Designing a minibinder for an Acinetobacter deaminase

The starting design is a 67-residue minibinder that lays two helices against a CMP/dCMP-type deaminase domain-containing protein from Acinetobacter.

Starting design: QRELTMEELIAKNRKFVDRLWGTLEQEYNQLVQEFSGGEEPDEDIEAKIEAILIDRMNELVAEYEAQ

Target: MITTKHIAMYVAEQIARKSNCQKRKVAFVVFNQHRILAAGVNQHSEDMPCKCVTGIHDQHVKHAEIAVLERNTFRPEDEAQAVVTYAPCLNCADRISQSNIHAVYIKHTKHVLGINHLTQQSIDTHQEWLTPMQRVQAAWLAKNMKLADCERFLL

Co-folded model of the target and the binder:
């Protein structure tokens, strides 16, 4: 059964393609039961090609979580939740824990330090992979939510 | 008309989606057989299958709404 987290994860997967980082395209989407509140992707901080293609990590890449959280505040009554395509690092997890986000759904969970921090802060933390049928249903529902709103968060 | 929330959109489409679920799953399985011989499709093949099924879903919605 499709729920709001499935729609949010689908949106995160789609907007991650807009990242200018070639090695790892990360999206972070904040939502509640009613709407998407904010969204962002990791970005190169300069107008230069991402150096990750050469196998060297580019320390000038801003993390998706930080890109969203530095520009947005959430109140407890927002009942905010988030999806992210890759497990947050410890610093991003700490920032999430200070942002009135009570649940985080993560697609790729291989890196555990951030996940452990979220759990330690009593944030409901789960892995979320969309099945092919969930993705089809979420894609159709996202189309009916006026795609321009999703694009607005990226543009 | 006002914009639907995610919760309202899901609720509005729930009966329709549940009705068509078996059909779309059968069509998905048939496309997996066609494109990947029944094996797990790679990311590129899955994207093609998803596009086909999204178009199919739009067709079924249009037929339902025309009734």
């Amino acid at each position: 059964m499709i729920t709001t987290k499935h729609i949010a994860m689908y949106v995160a997967e789609q907007i991650a393609r807009k990242s200018n980082c070639q090695k790892r395209k990360v999206a972070f989407v904040v939502f509640n039961q009613h709407r998407i509140l904010a969204a962002g992707v990791n970005q190169h901080s300069e107008d230069m090609p991402c150096k990750c293609v050469t196998g060297i990590h580019d320390q000038h890449v801003k993390h998706a979580e930080i890109a969203v959280l530095e520009r947005n505040t959430f109140r407890p009554e927002d009942e905010a939740q988030a999806v992210v395509t890759y497990a947050p690092c410890l610093n991003c997890a700490d920032r999430i824990s200070q942002s009135n986000i009570h649940a985080v759904y993560i697609k790729h969970t291989k890196h555990v330090l951030g996940i452990n921090h979220l759990t330690q802060q009593s944030i409901d933390t789960h892995q979320e992979w969309l099945t092919p049928m969930q993705r089809v249903q979420a894609a159709w529902l996202a189309k009916n939510m006026k795609l321009a709103d999703c694009e607005r968060f990226l543009l | 008309q006002r914009e639907l929330t995610m919760e309202e959109l899901i609720a509005k489409n729930r009966k329709f989606v549940d009705r068509l679920w078996g059909t779309l799953e059968q069509e998905y399985n048939q496309l997996v057989q066609e494109f990947s011989g029944g094996e797990e499709p790679d990311e590129d093949i899955e994207a093609k299958i998803e596009a086909i099924l999204i178009d199919r879903m739009n067709e079924l919605v249009a037929e339902y709404e025309a009734q």

On the binder's first helix, M6 nestles among target residues T4, I7, F31, H34, R35, I36 and M145, while I10 meets the target's N-terminal stretch. Both binder helices run along the target's helical surface from P132 to M145. All structures and binding changes here come from computation, not from experiment.

Each round alters the best design so far, called the reference. Substitutions are always in the binder.

1. Would L53P strengthen the binder's grip on the target? Prediction: No, it weakens the grip. L53, in the second helix, rests against target V136. The variant cannot be placed reliably, so its contacts are unknown, but proline lacks the backbone NH that a helix needs and probably distorts this one. L53 stays.

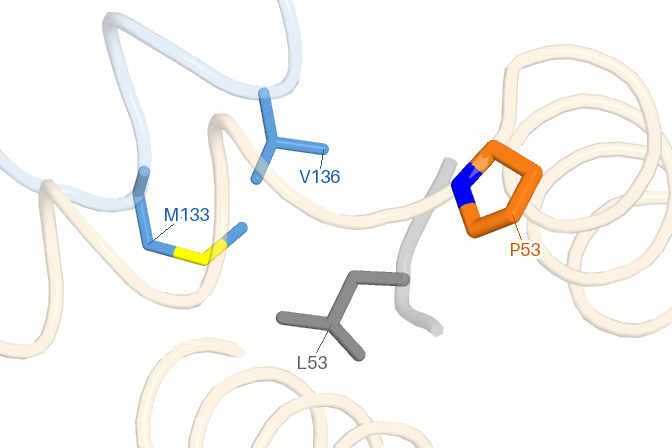
L53P near target M133 and V136, overlaid on the reference pose, with the old side chain gray, the new one orange and target residues blue. These views use one predicted model apiece and draw its polar contacts as dashes; the text counts only contacts that most of the models share.

2. Is the binder improved by V17A with E25K? Prediction: It appears not; binding worsens. On the first helix, V17 touches target Q137 and E25 only grazes target M133. No dependable pose emerges for the variant. Lost nonpolar bulk or the reversed charge could be responsible, and both substitutions are dropped.

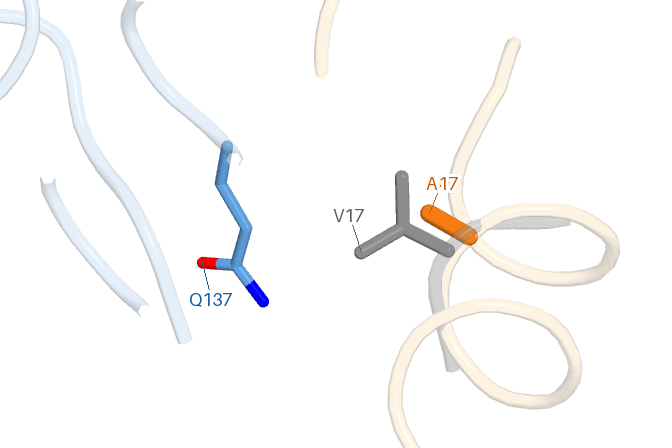
V17A beside target Q137.

3. Is binding worse or better with I10S and M57Y? Prediction: Much worse. I10 lies against target I2, T3, T4 and I7, and M57, in the second helix, against target W140. Serine may leave the first patch uncovered, and tyrosine may be too rigid for the second, though the variant's placement is too uncertain to tell. Neither is kept.

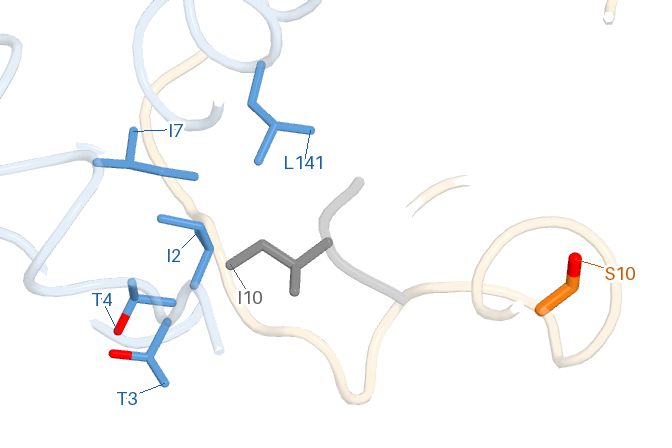
I10S overlaid on the reference pose, with target I2, T3, T4, I7 and L141.

4. How does L9V alter the interaction with the target? Prediction: The interaction is greatly enhanced. In the first helix, leucine touches target L141, N144 and M145, while valine retains L141 and M145. Binder V17 also gains contact with target L141 and a backbone hydrogen bond to target Q137. The shorter side chain may let the helix settle more snugly. This variant becomes the reference.

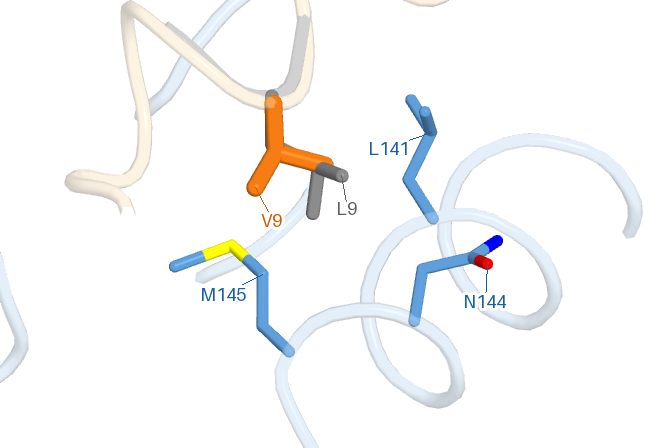
L9V with target L141, N144 and M145.

5. If only variants that improve binding make the budget, does V17L with E50V and I54V qualify? Prediction: It qualifies; binding goes up. L17 keeps its contacts with target Q137 and L141 and also reaches W140. On the second helix, V50 gives up a salt bridge to target R135 but still touches it and V136. V54 stays on target A139 and trades V136 and K143 for W140. Better nonpolar cover of that tryptophan may explain the gain, though no substitution can be credited alone. All three are carried forward.

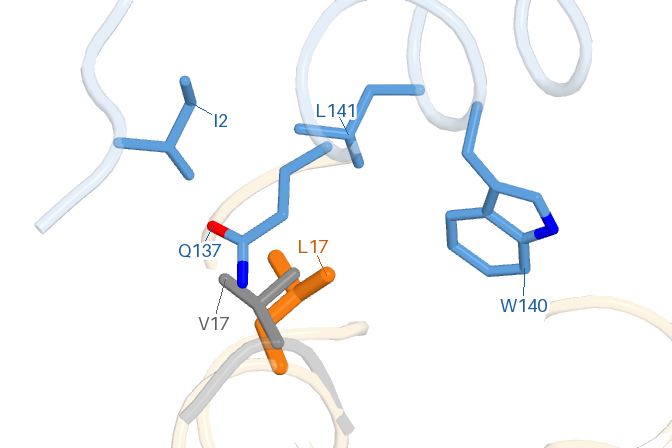
V17L with target I2, Q137, W140 and L141.

6. Would E3Y, E25L and N58K together strengthen the grip? Prediction: No, they weaken it. Y3, in the binder's opening loop, picks up target K146, and L25 settles against target M133. However, K58 forfeits asparagine's hydrogen bond to target W140 and puts a positive charge near target K143, while binder L17 slips off W140. These costs plausibly outweigh the added packing. The reference stands.

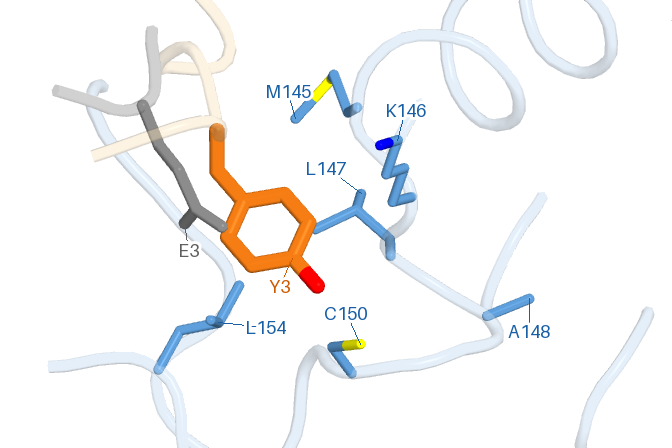
E3Y with target M145, K146, L147, A148, C150 and L154.

7. Is the binder improved by M6F, V9S and E46M? Prediction: It appears not; binding is about the same. F6 keeps methionine's contacts and adds target L147, suggesting that this pocket has room for a nonpolar ring. S9 still touches target M145, and M46, in the second helix, exchanges a salt bridge with target R135 for contact with P132. Gains and losses may cancel. None is adopted.

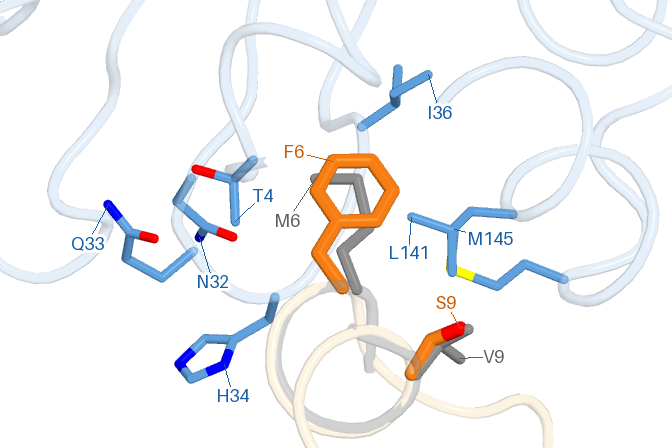
M6F and V9S with target T4, N32, Q33, H34, I36, L141 and M145.

8. Is binding worse or better with M6E and R14Y? Prediction: Far worse. E6 leaves methionine's pocket, loses the backbone hydrogen bond with target H34 and touches only target L147. Y14, on the first helix, stays against target M1 but lacks arginine's hydrogen bond to the backbone of I2. The binder shifts, and its T5 and E7 release target H34 and Q33. A likely cause is the cost of burying a charge in a largely nonpolar pocket, though M6E is not tested alone. Both are discarded.

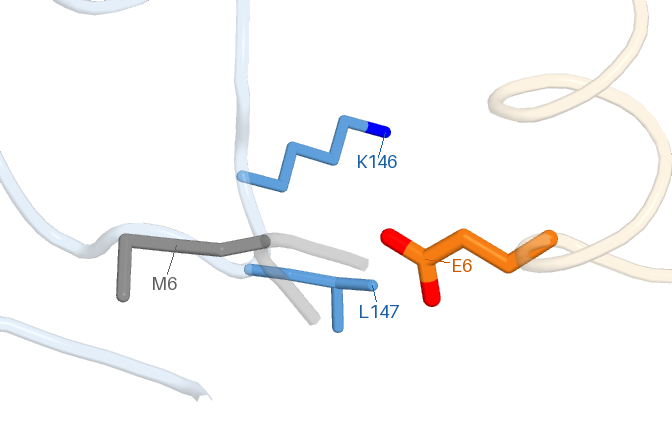
M6E near target K146 and L147, with the old binder laid onto the new pose.

9. How do L17Y and M57Q alter the interaction? Prediction: It is sharply diminished. Y17 retains target Q137, W140 and L141 and reaches M1, but loses the backbone hydrogen bond to Q137. Q57 stays on target W140 and hydrogen-bonds to the backbone of V136 instead of packing against it. Binder R14 also loses its bond to target I2. Both new side chains bring polar groups to a patch that may prefer hydrocarbon, and neither is kept.

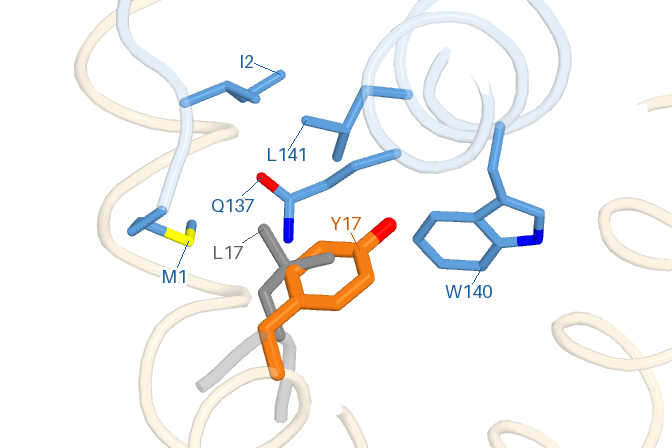
L17Y with target M1, I2, Q137, W140 and L141.

10. Do V9L, L17V and V50E together qualify as an improvement worth making? Prediction: They don't; binding goes down. All three restore starting residues. L9 adds contact with target L141, and E50 hydrogen-bonds to target Y10, but V17 no longer reaches target W140 or L141, and binder E46 loses its salt bridge with target R135. Thinner packing around W140 may contribute. The reference is retained.

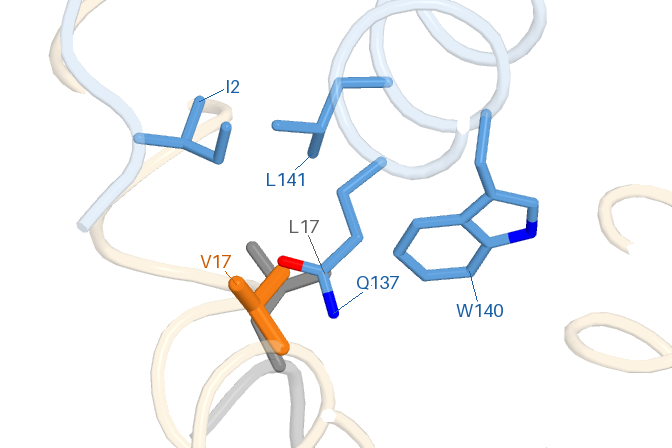
L17V with target I2, Q137, W140 and L141.

11. Would V50E alone strengthen the grip? Prediction: No, binding stays roughly where it was. Valine's packing against target R135 and V136 gives way to a salt bridge with R135 and a hydrogen bond to target Y10. The trade seems even, which suggests that the previous round's loss owes more to binder positions 9 and 17. V50 stays.

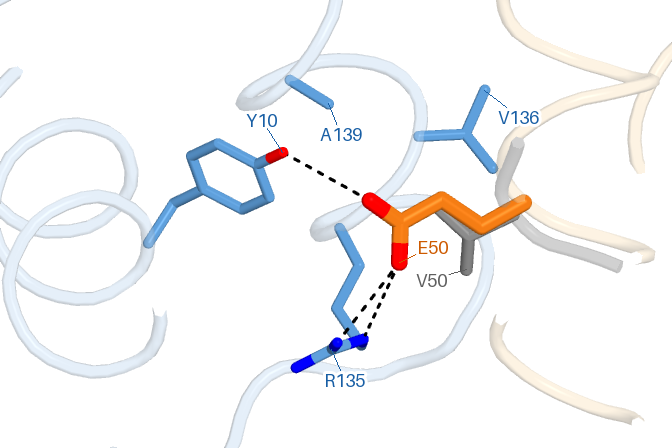
V50E with target Y10, R135, V136 and A139.

12. Is the binder improved by E7D and R14D? Prediction: It appears not; binding worsens. E7, near the start of the first helix, makes a backbone-to-backbone hydrogen bond with target Q33. D7 instead touches target T3 and hydrogen-bonds to T4. D14 keeps contact with target M1 but loses the bond to the backbone of I2. The new bonds apparently fail to compensate, and both substitutions are dropped.

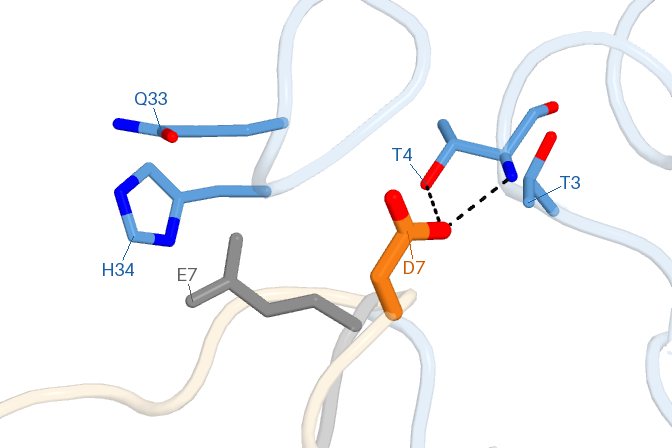
E7D with target T3, T4, Q33 and H34.

13. Is binding worse or better with I10V? Prediction: Neither; it is essentially unchanged. Isoleucine sits against target T3, T4 and I7, whereas valine, one carbon smaller, merely brushes that patch. Binder M6 also loses target F31. The contacts do not explain why this costs so little. I10 remains.

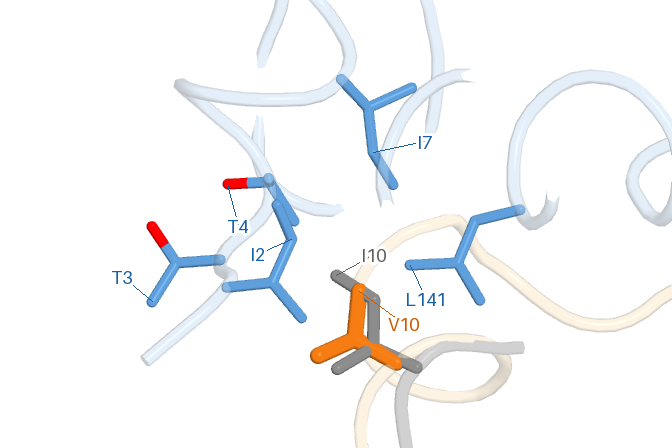
I10V with target I2, T3, T4, I7 and L141.

14. How do L17V, M57S and V61T alter the interaction? Prediction: It is greatly diminished. All three positions border target W140. V17 keeps leucine's contacts this time, and T61 adds a hydrogen bond to W140, but S57 hardly reaches the ring and loses target V136. Binder V54 also comes off W140, and V50 off target R135 and V136. Losing methionine's long nonpolar chain may loosen the second helix, although its effect is not isolated. The reference holds.

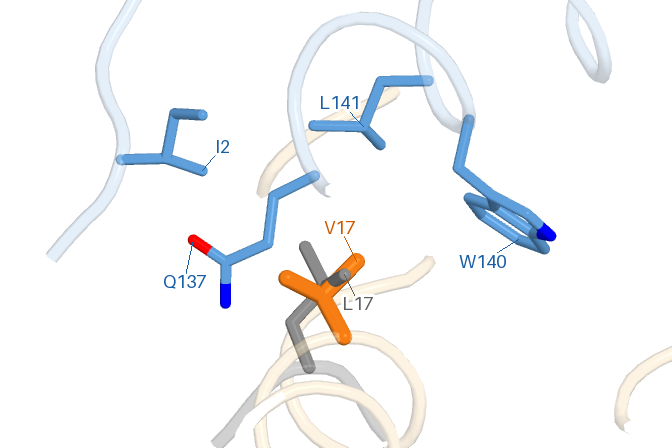
L17V beside target I2, Q137, W140 and L141.

15. With a budget only for improved binding, does L24I with E25Q qualify? Prediction: It qualifies; binding goes up. L24 and E25, on the first helix, only skim target M133, whereas I24 and Q25 both rest against it. Binder Y28 loses that methionine, M57 loses target V136, and L17 loses its backbone hydrogen bond to target Q137. A closer fit of uncharged side chains around M133 may outweigh those losses. The pair joins the reference.

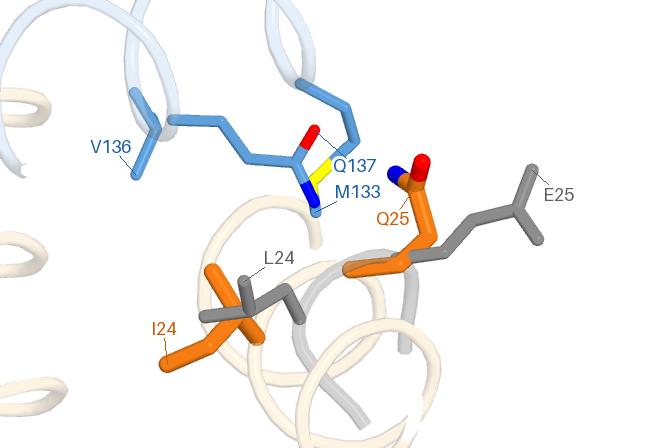
L24I and E25Q with target M133, V136 and Q137.

16. Would M6H, I10F and W21M strengthen the grip? Prediction: No, they weaken it severely. M6 fills its pocket and I10 covers target T3, T4 and I7, but neither H6 nor F10 holds a lasting contact. M21 touches target Q137 in place of M133, and binder E7 loses its backbone bond with target Q33. Histidine's polarity, phenylalanine's bulk or both may unseat the start of the first helix. None is carried forward.

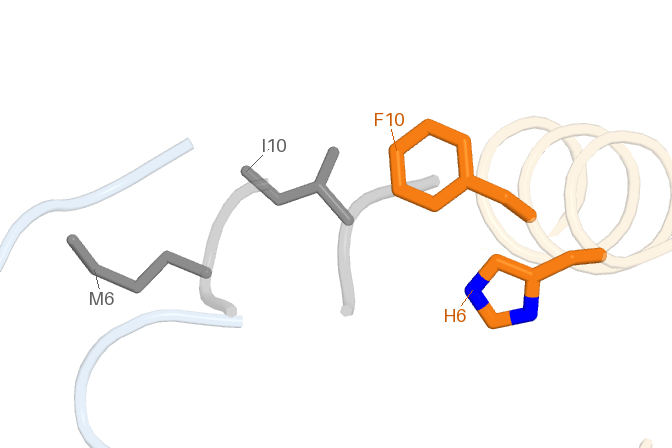
M6H and I10F, with the old binder laid onto the new pose and no target residue near enough to draw.

17. Is the binder improved by T5V and I24F? Prediction: It appears not; binding worsens greatly. In the opening loop, V5 touches target H34 just as threonine does. F24 makes only glancing contact with target M133 and V136, and binder Q25 loses M133. The ring may fit poorly here, and valine lacks a hydroxyl that could cap the first helix, but the two effects cannot be separated. Both are rejected.

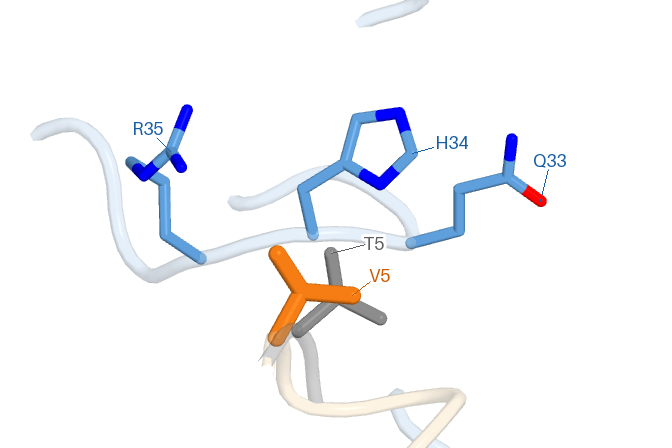
T5V with target Q33, H34 and R35.

The best design overall is the reference from round 15, carrying L9V, V17L, L24I, E25Q, E50V and I54V. It is predicted to bind far better than the starting design, and its interface is modelled with confidence.

Final design: QRELTMEEVIAKNRKFLDRLWGTIQQEYNQLVQEFSGGEEPDEDIEAKIVAILVDRMNELVAEYEAQ

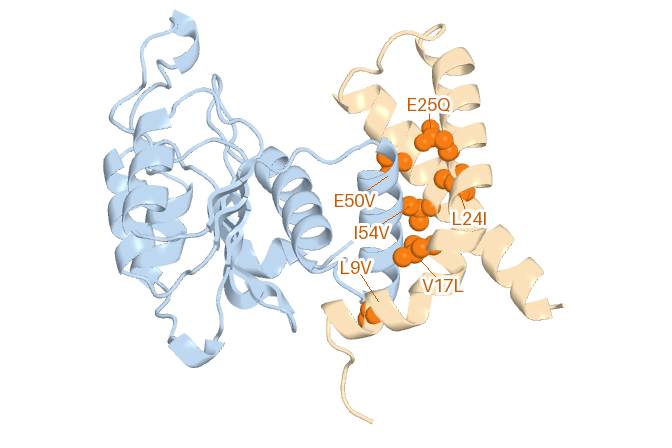
The final complex, with the target pale blue, the binder pale orange and side chains that differ from the start as orange spheres.

What does this target want from a binder? The predictions favor well-fitted, mostly nonpolar side chains at three sites. At the pocket lined by target I7, F31, I36 and M145, they favor methionine at binder position 6, with phenylalanine apparently tolerated, and backbone hydrogen bonds to target Q33 and H34. Nearby, position 10 accepts isoleucine or valine, and valine in place of leucine at 9 gives the clearest single predicted gain.

Around target W140, they favor binder L17, V54, M57 and V61, with N58 supplying a hydrogen bond. At target M133, they favor binder I24 and Q25 together, alongside W21. Next to target R135 there is more freedom: binder E46 forms a salt bridge, and position 50 takes valine or glutamate about equally.

The predictions argue against proline in the second helix, charged or polar residues at binder position 6, serine or phenylalanine at 10, more polar replacements for M57, lysine at 58, aromatic rings at 17 or 24, and aspartates at 7 and 14. Apart from proline, these warnings come from combined substitutions, so each is less certain on its own.